Target, the Ecp2 effector protein domain-containing protein of Puccinia graminis f. sp. tritici: MTKMAVYTFFFLISLSTRSSILATDKICSATFTANKDDCAKARTFIPYTGPADNQVFDSKDVEKGKSGTCRISVSSKGDAANASASKKDIEAAIDDILSCSNSAGIAVIQGKVGTFEIDISQP

Starting nanobody, numbered sequentially along the chain: QVQLVESGGGLVQAGGSLRLSCAASESSPNILLMGWFRQAPGPEREFVATIYIRLGIAYYRNSVKGRFTISRDNAKNTVYLQMNNMKPEDTAVYYCAARKLDDIDSFEKYQYWGQGTQVTVSS

Structure prediction before any mutation:
């Protein structure tokens, strides 16, 4: 193997392992399959606040977006009054659930404050 | 259906410790969450501590953080609540609760409840 081929091979392996390491804590559904196009629409209904470059989820309620076969729910867990999570982190958690073979399940993330559950399930 | 049986309640002096156990009647891959709620004389049960069974992620009511620890033994289908440095305000009936992953109408609610165990902290 040439020096260039070795570098290219290690670089590709490193990127692949980084992506796997960055996966969120999740449980994929075994019994329900969501349509990814429906979920792409459903996720647009999750409410965020703040400026366009730093949006957050800070609702005290369970917030749901629905379209077709897809329901996406976001909620804070526990009793923190100022719970908040960045839109970026919630969107990444949604993408991680969509990478499940059924495109459905639950992810749990730590927000800026508090713990958040993201769920993709039957509408 | 899942049946939950609590044990380990009783009388303890302020500053003391108790350990509660909650045994589930069966191993179920669909159990998402198990946890503890408590009810003092008054209107509502309050959240104490919950653990995501398959993920091992726990979250706590703020007033018990650092004093209480929830843990699991999946081989025994059991969760534990270790309660240290107990205070008179911890006096309550403690209820074990469980939530399933794939119940479409109840991912925000706990469907299964134990009958409760009394915990009394004397000053």
């Amino acid at each position: 193997m040439t020096k260039m081929a070795v570098y290219t091979f290690f670089f590709l392996i490193s990127l692949s392992t980084r992506s796997s390491i960055l996966a969120t804590d999740k449980i994929c559904s075994a019994t329900f399959t969501a349509n990814k196009d429906d979920c792409a629409k459903a996720r647009t209904f999750i409410p965020y606040t703040g400026p366009a470059d730093n949006q957050v989820f800070d609702s005290k309620d369970v917030e749901k977006g629905k379209s077709g076969t897809c329901r996406i729910s976001v909620s804070s867990k526990g009793d923190a009054a100022n719970a908040s999570a960045s839109k970026k982190d919630i969107e990444a958690a949604i993408d991680d659930i969509l990478s499940c073979s059924n495109s459905a399940g639950i992810a749990v993330i730590q927000g800026k404050v508090g713990t958040f559950e993201i769920d993709i399930s039957q509408p | 259906q899942v049946q939950l049986v609590e044990s380990g309640g009783g009388l303890v002096q302020a500053g003391g410790s108790l350990r509660l156990s909650c045994a589930a009647s069966e191993s179920s891959p669909n159990i998402l969450l198990m946890g503890w709620f408590r009810q003092a004389p008054g209107p509502e049960r309050e959240f104490v501590a919950t653990i995501y069974i398959r993920l091992g992620i726990a979250y706590y009511r703020n007033s018990v953080k650092g004093r209480f620890t929830i843990s699991r033994d999946n081989a025994k289908n059991t969760v534990y609540l270790q309660m240290n440095n107990m205070k008179p305000e911890d006096t309550a009936v403690y209820y074990c609760a469980a939530r399933k992953l794939d119940d479409i109408d109840s991912f925000e609610k706990y469907q299964y409840w134990g009958q409760g165990t009394q915990v009394t902290v004397s000053s």

All structures and binding effects described here are computed predictions, not measurements.

## Round 1

Leu32Phe + Phe107Leu is predicted to be very harmful. In CDR1, Phe32 keeps the leucine's contact with target Ile106 and adds Ile27. In CDR3, Phe107 lies against target Val62, Lys64, Arg71, Ser73 and Asp119, whereas the smaller leucine only grazes Lys64. The binder moves, and its Leu55 and Ile57 leave target Val108. Either substitution could be responsible.

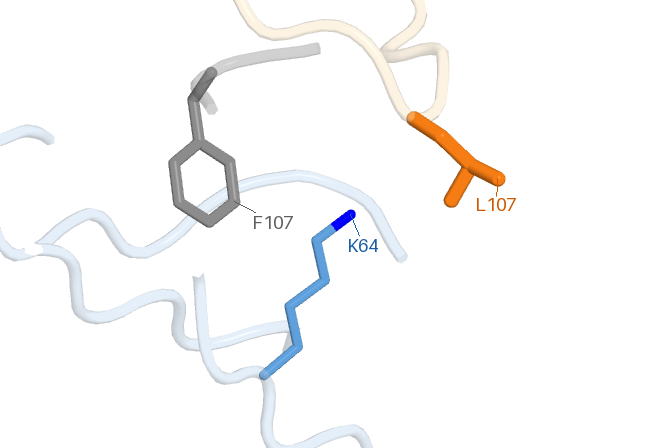
Phe107Leu near target Lys64, with the old binder overlaid on the new pose, the old side chain gray, the new one orange and target residues blue. Here and below, any dashes link polar atoms that lie close in one sampled model; the discussion ignores those that don't recur across predictions.

## Round 2

Asp105Gly is expected to enhance affinity and becomes the baseline. The CDR3 aspartate has no lasting partner, while glycine forms a backbone hydrogen bond to target Arg71. Binder Ile104 gives up its own bond to Arg71 and its contact with target Gln122. Glycine's flexibility may let the loop meet the arginine more comfortably.

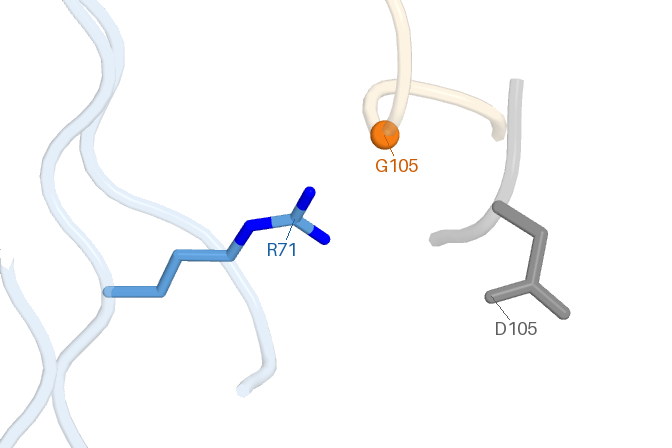
Asp105Gly with target Arg71.

## Round 3

The calculation disfavors Leu33Glu. The CDR1 leucine only brushes target Glu117. Glutamate forms a salt bridge with target Lys77 but also brings its charge close to Glu117. The binder repositions, losing the salt bridge from its Arg61 to target Asp79. In this setting, those costs may outweigh the new ion pair.

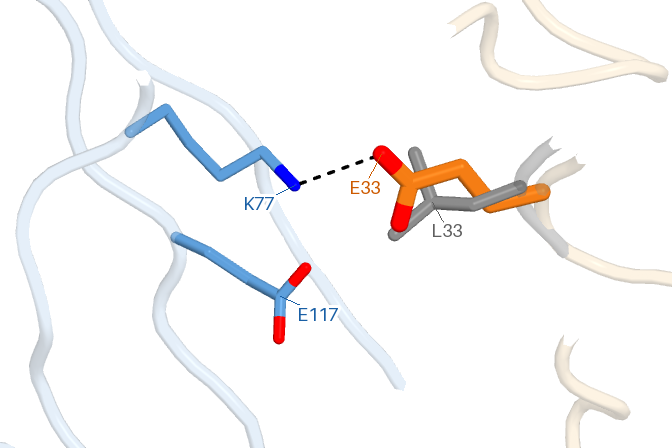
Leu33Glu with target Lys77 and Glu117.

## Round 4

Glu108Asp is predicted to be harmless but brings no gain, so the baseline stands. The shorter CDR3 side chain loses a marginal contact with target Val62, which apparently contributes little.

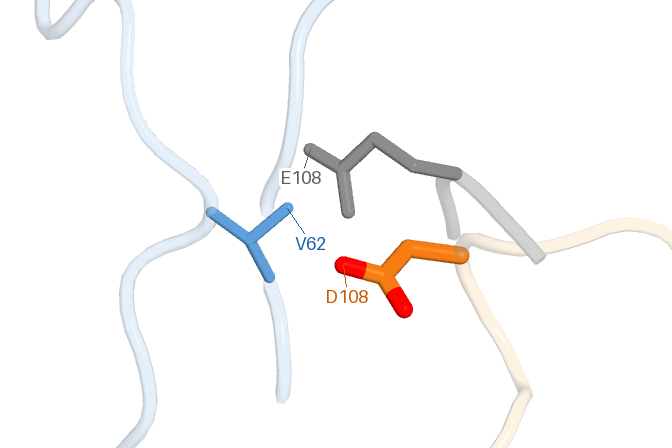
Glu108Asp near target Val62, with the old binder overlaid on the new pose.

## Round 5

Leu32Met + Ile57Phe is expected to reduce affinity sharply. Met32 trades target Ile106 for Ile27. In CDR2, Phe57 keeps target Val108 but exchanges Asp25 for Thr115, and neighboring Leu55 loses Val108. Both substitutions are hydrophobic, suggesting that shape matters here as well as greasiness.

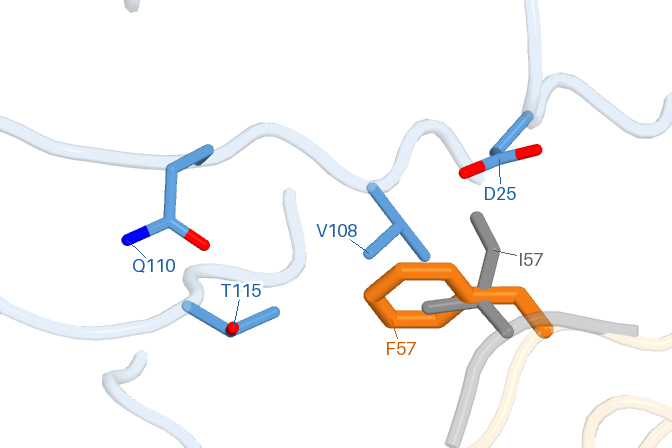
Ile57Phe with target Asp25, Val108, Gln110 and Thr115.

## Round 6

Tyr52Gln + Arg54Ile + Tyr59Glu + Phe107Lys is strongly disfavored by the calculation, which finds no reliable binding arrangement. In the baseline, Tyr52 touches target Val108 and hydrogen-bonds to Glu117, Arg54 rests on Ile27, Tyr59 covers Lys77 and Gly78, and Phe107 meets Val62, Ser73 and Asp119. Replacing the aromatic rings with flexible polar chains plausibly removes too much contact surface.

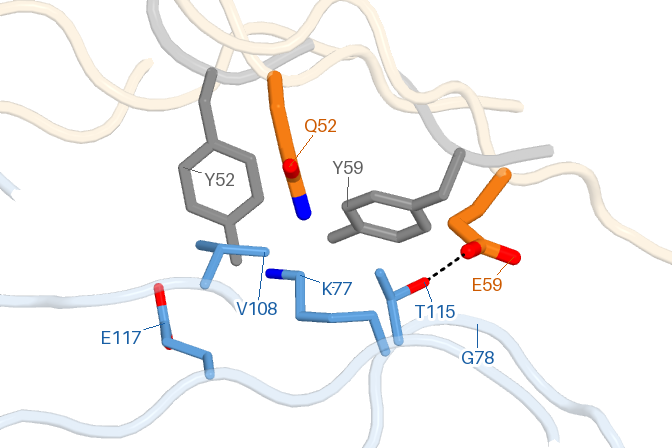
Tyr59Glu and Tyr52Gln with target Lys77, Gly78, Val108, Thr115 and Glu117.

## Round 7

Leu55Asp + Gly105Glu is predicted to do severe harm, and the binder cannot be placed with confidence. Aspartate puts a negative charge where the CDR2 leucine nestles among target Asp25, Ile27 and Val108, a likely mismatch with both the acid and the hydrophobic residues. Glutamate removes the flexibility of Gly105, whose backbone bonds to target Arg71, and may contribute too.

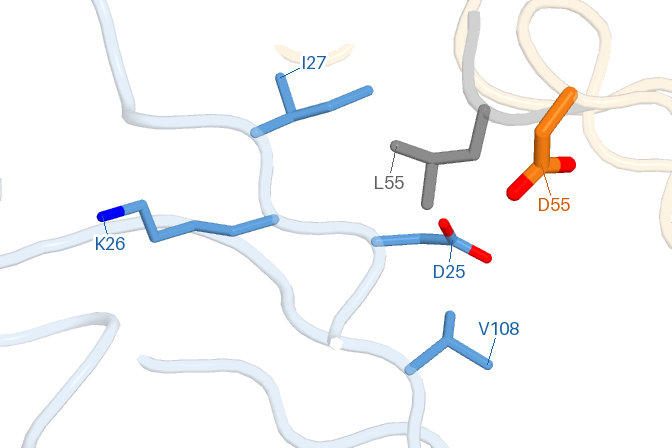
Leu55Asp with target Asp25, Lys26, Ile27 and Val108.

## Round 8

The calculation favors Ile53Pro + Asp103Glu, making it the new baseline. Neither position holds a persistent target contact before or after, although binder Asp102 gains a hydrogen bond to target Ser29. Proline might stiffen CDR2, or glutamate might adjust CDR3, but the contacts do not settle the cause.

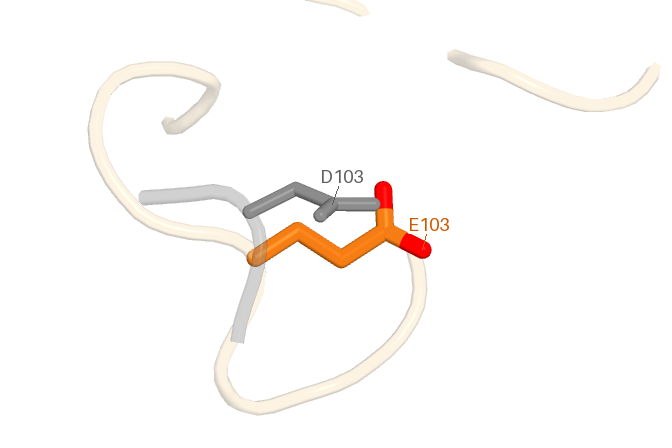
Asp103Glu, with no target residue near enough to draw.

## Round 9

A large drop in affinity is expected from Ile57Tyr. Tyrosine retains the isoleucine's contacts with target Asp25 and Val108 and adds a hydrogen bond to Asp25. In the framework, however, Phe47 leaves target Gly78 and Asn62 loses a hydrogen bond to target Asp79. The bulky ring may disturb how the binder sits, which would also fit the Phe57 variant.

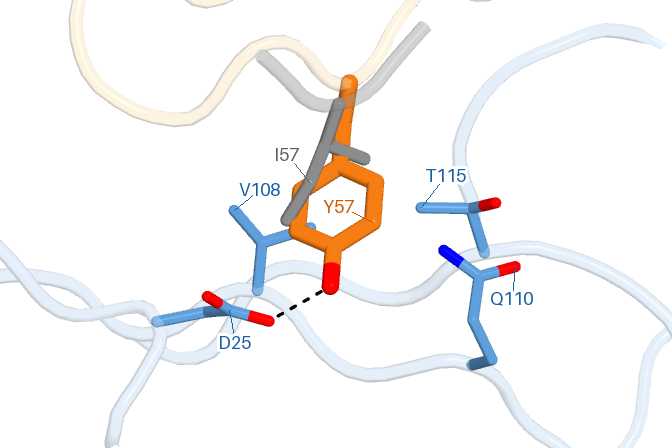
Ile57Tyr with target Asp25, Val108, Gln110 and Thr115.

## Round 10

Tyr52Glu + Ile57Lys + Asp102Leu + Phe107Gln is predicted to be highly harmful, leaving no dependable model of the complex. Charges replace the Tyr52 and Ile57 side chains that cover target Val108, and Glu52 would probably repel target Glu117. Leucine cannot reproduce Asp102's side-chain hydrogen bonding near target Ser29 and Thr31, and the ring against target Asp119 is gone. The individual costs cannot be separated.

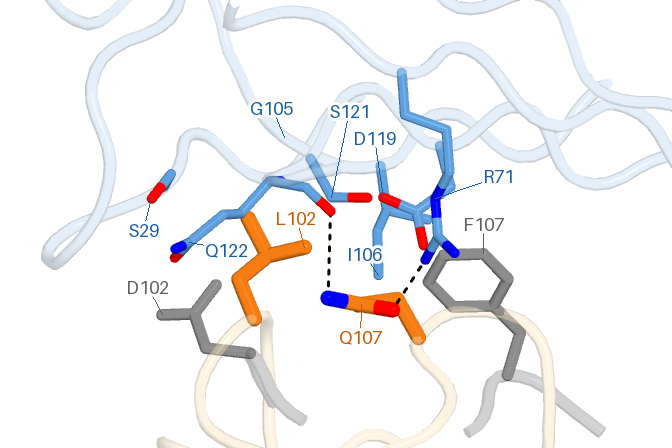
Asp102Leu and Phe107Gln with target Ser29, Arg71, Gly105, Ile106, Asp119, Ser121 and Gln122.

## Round 11

The calculation heavily disfavors Tyr52Ser + Ile57Pro, and the binder's position is uncertain. Serine is probably too short to cover target Val108 and reach Glu117 as tyrosine does. Proline removes the branched side chain against target Asp25 and Val108 and may distort CDR2.

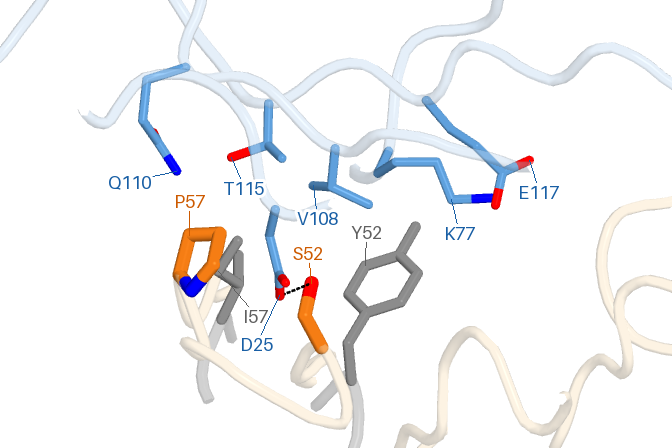
Tyr52Ser and Ile57Pro with target Asp25, Lys77, Val108, Gln110, Thr115 and Glu117.

## Round 12

Pro29Phe + Leu33Arg + Arg54Gln + Glu108Asp is expected to reduce affinity. Arg33 forms a salt bridge with target Glu117, and Gln54 keeps target Ile27 while adding a backbone hydrogen bond to Asp25. Position 29 stays out of contact, and Asp108 lets go of target Val62. The binder shifts, separating its Leu32, Phe47 and Leu55 from target Ile106, Gly78 and Ile27, respectively. The new polar bonds seem not to repay that lost packing.

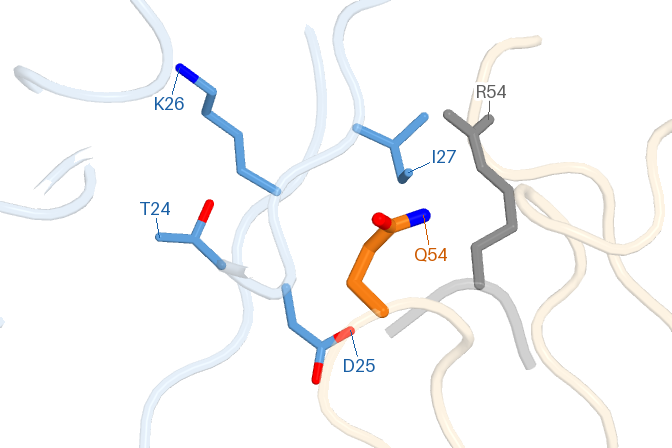
Arg54Gln with target Thr24, Asp25, Lys26 and Ile27.

## Round 13

Arg54Gln + Phe107Pro is predicted to be harmless, with no advantage, and is not kept. Glutamine preserves the contact with target Ile27, so arginine's charge appears dispensable. Proline loses target Asp119, the only steady partner Phe107 has in this baseline, while binder Tyr52 gains target Ile106. The ring at 107 thus seems optional here, which cautions against blaming its removal for earlier losses.

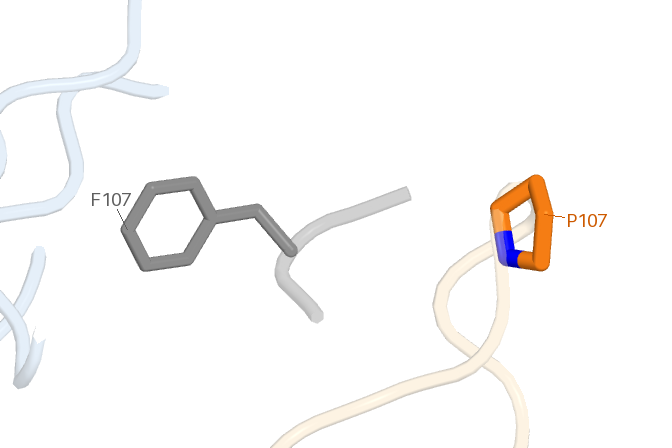
Phe107Pro, with the old binder overlaid on the new pose and no target residue near enough to draw.

## Round 14

Leu32Val + Leu55Phe + Tyr59Asp + Asp102Ser is expected to weaken binding greatly. Val32 still touches target Ile106, and Phe55 adds target Lys26 and Ala107 to the leucine's partners. Asp59 stays against target Lys77 and Gly78 and hydrogen-bonds to Thr115, while Ser102 loses the bonds to target Ser29 and Thr31. The binder moves, and its Ile57 leaves target Asp25. The added contacts may reflect a poorer overall fit, with no single culprit identifiable.

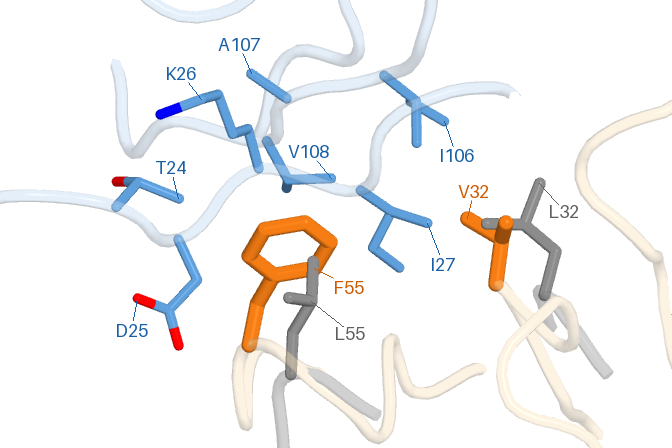
Leu55Phe and Leu32Val with target Asp25, Lys26, Ile27, Ile106, Ala107 and Val108.

## Round 15

Leu33Glu + Asp102Ser + Glu108Asp + Lys109Glu is favored by the calculation and becomes the baseline. Glu33 again pairs with target Lys77, close to Glu117. In CDR3, Glu109 replaces an unengaged lysine and also forms a salt bridge with Lys77. Ser102 gives up target Ser29 and Thr31, and Asp108 gives up Val62, but binder Gly105 regains its bond to target Arg71.

Leu33Glu alone was disfavored, so context matters. This time the binder stays in place and its Arg61 keeps target Asp79. The charge reversal at 109 may help, but it is never tested alone.

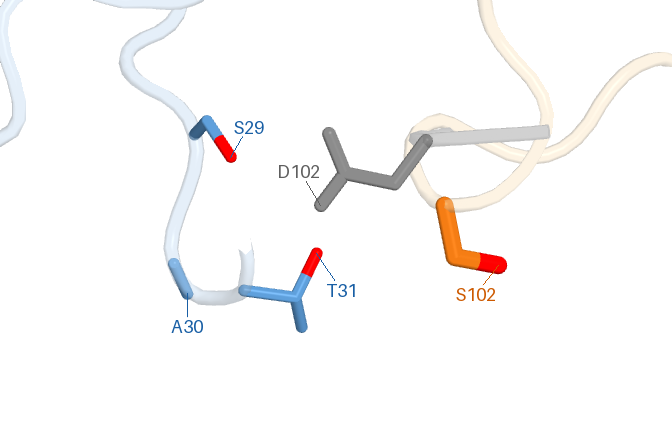
Asp102Ser with target Ser29, Ala30 and Thr31.

## Round 16

Asn30Ser is predicted to leave affinity about the same and is not adopted. Neither CDR1 side chain engages the target. Binder Phe107 gains target Val62 while binder Gly105 loses its bond to Arg71, with no evident net effect.

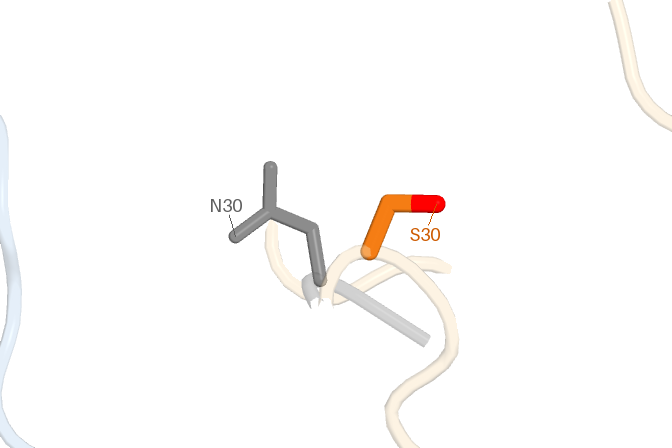
Asn30Ser, with no target residue near enough to draw.

## What the predictions favor

The best design comes from round 15 and carries Leu33Glu + Ile53Pro + Asp102Ser + Asp103Glu + Asp105Gly + Glu108Asp + Lys109Glu. It is predicted to bind far better than the starting nanobody, with a confidently modelled interface.

Final sequence: QVQLVESGGGLVQAGGSLRLSCAASESSPNILEMGWFRQAPGPEREFVATIYPRLGIAYYRNSVKGRFTISRDNAKNTVYLQMNNMKPEDTAVYYCAARKLSEIGSFDEYQYWGQGTQVTVSS

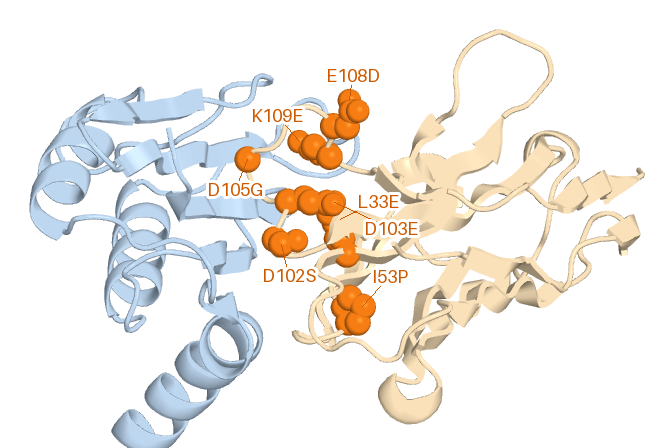
The final complex, with the target pale blue, the binder pale orange and side chains that differ from the start as orange spheres.

The predictions favor a closely fitted hydrophobic surface over target Ile27, Ile106 and Val108. The binder supplies aliphatic side chains at Leu32, Leu55 and Ile57, together with Tyr52, whose hydroxyl can also bond to target Glu117. Every variant altering these positions fares much worse, although only Ile57Tyr is tested alone.

Around that core, binder Phe47 and Tyr59 cover target Gly78, Arg61 and Asn62 hold target Asp79, and Arg99 pairs with target Glu117. Glycine is preferred to aspartate at binder position 105, by target Arg71. Acids at binder positions 33 and 109 suit target Lys77 in the final combination, while positions 30, 54, 107 and 108 tolerate some change.

The calculations argue against an aromatic ring at 57, charged or much smaller side chains in the hydrophobic core, and new polar bonds that come at the cost of the existing fit.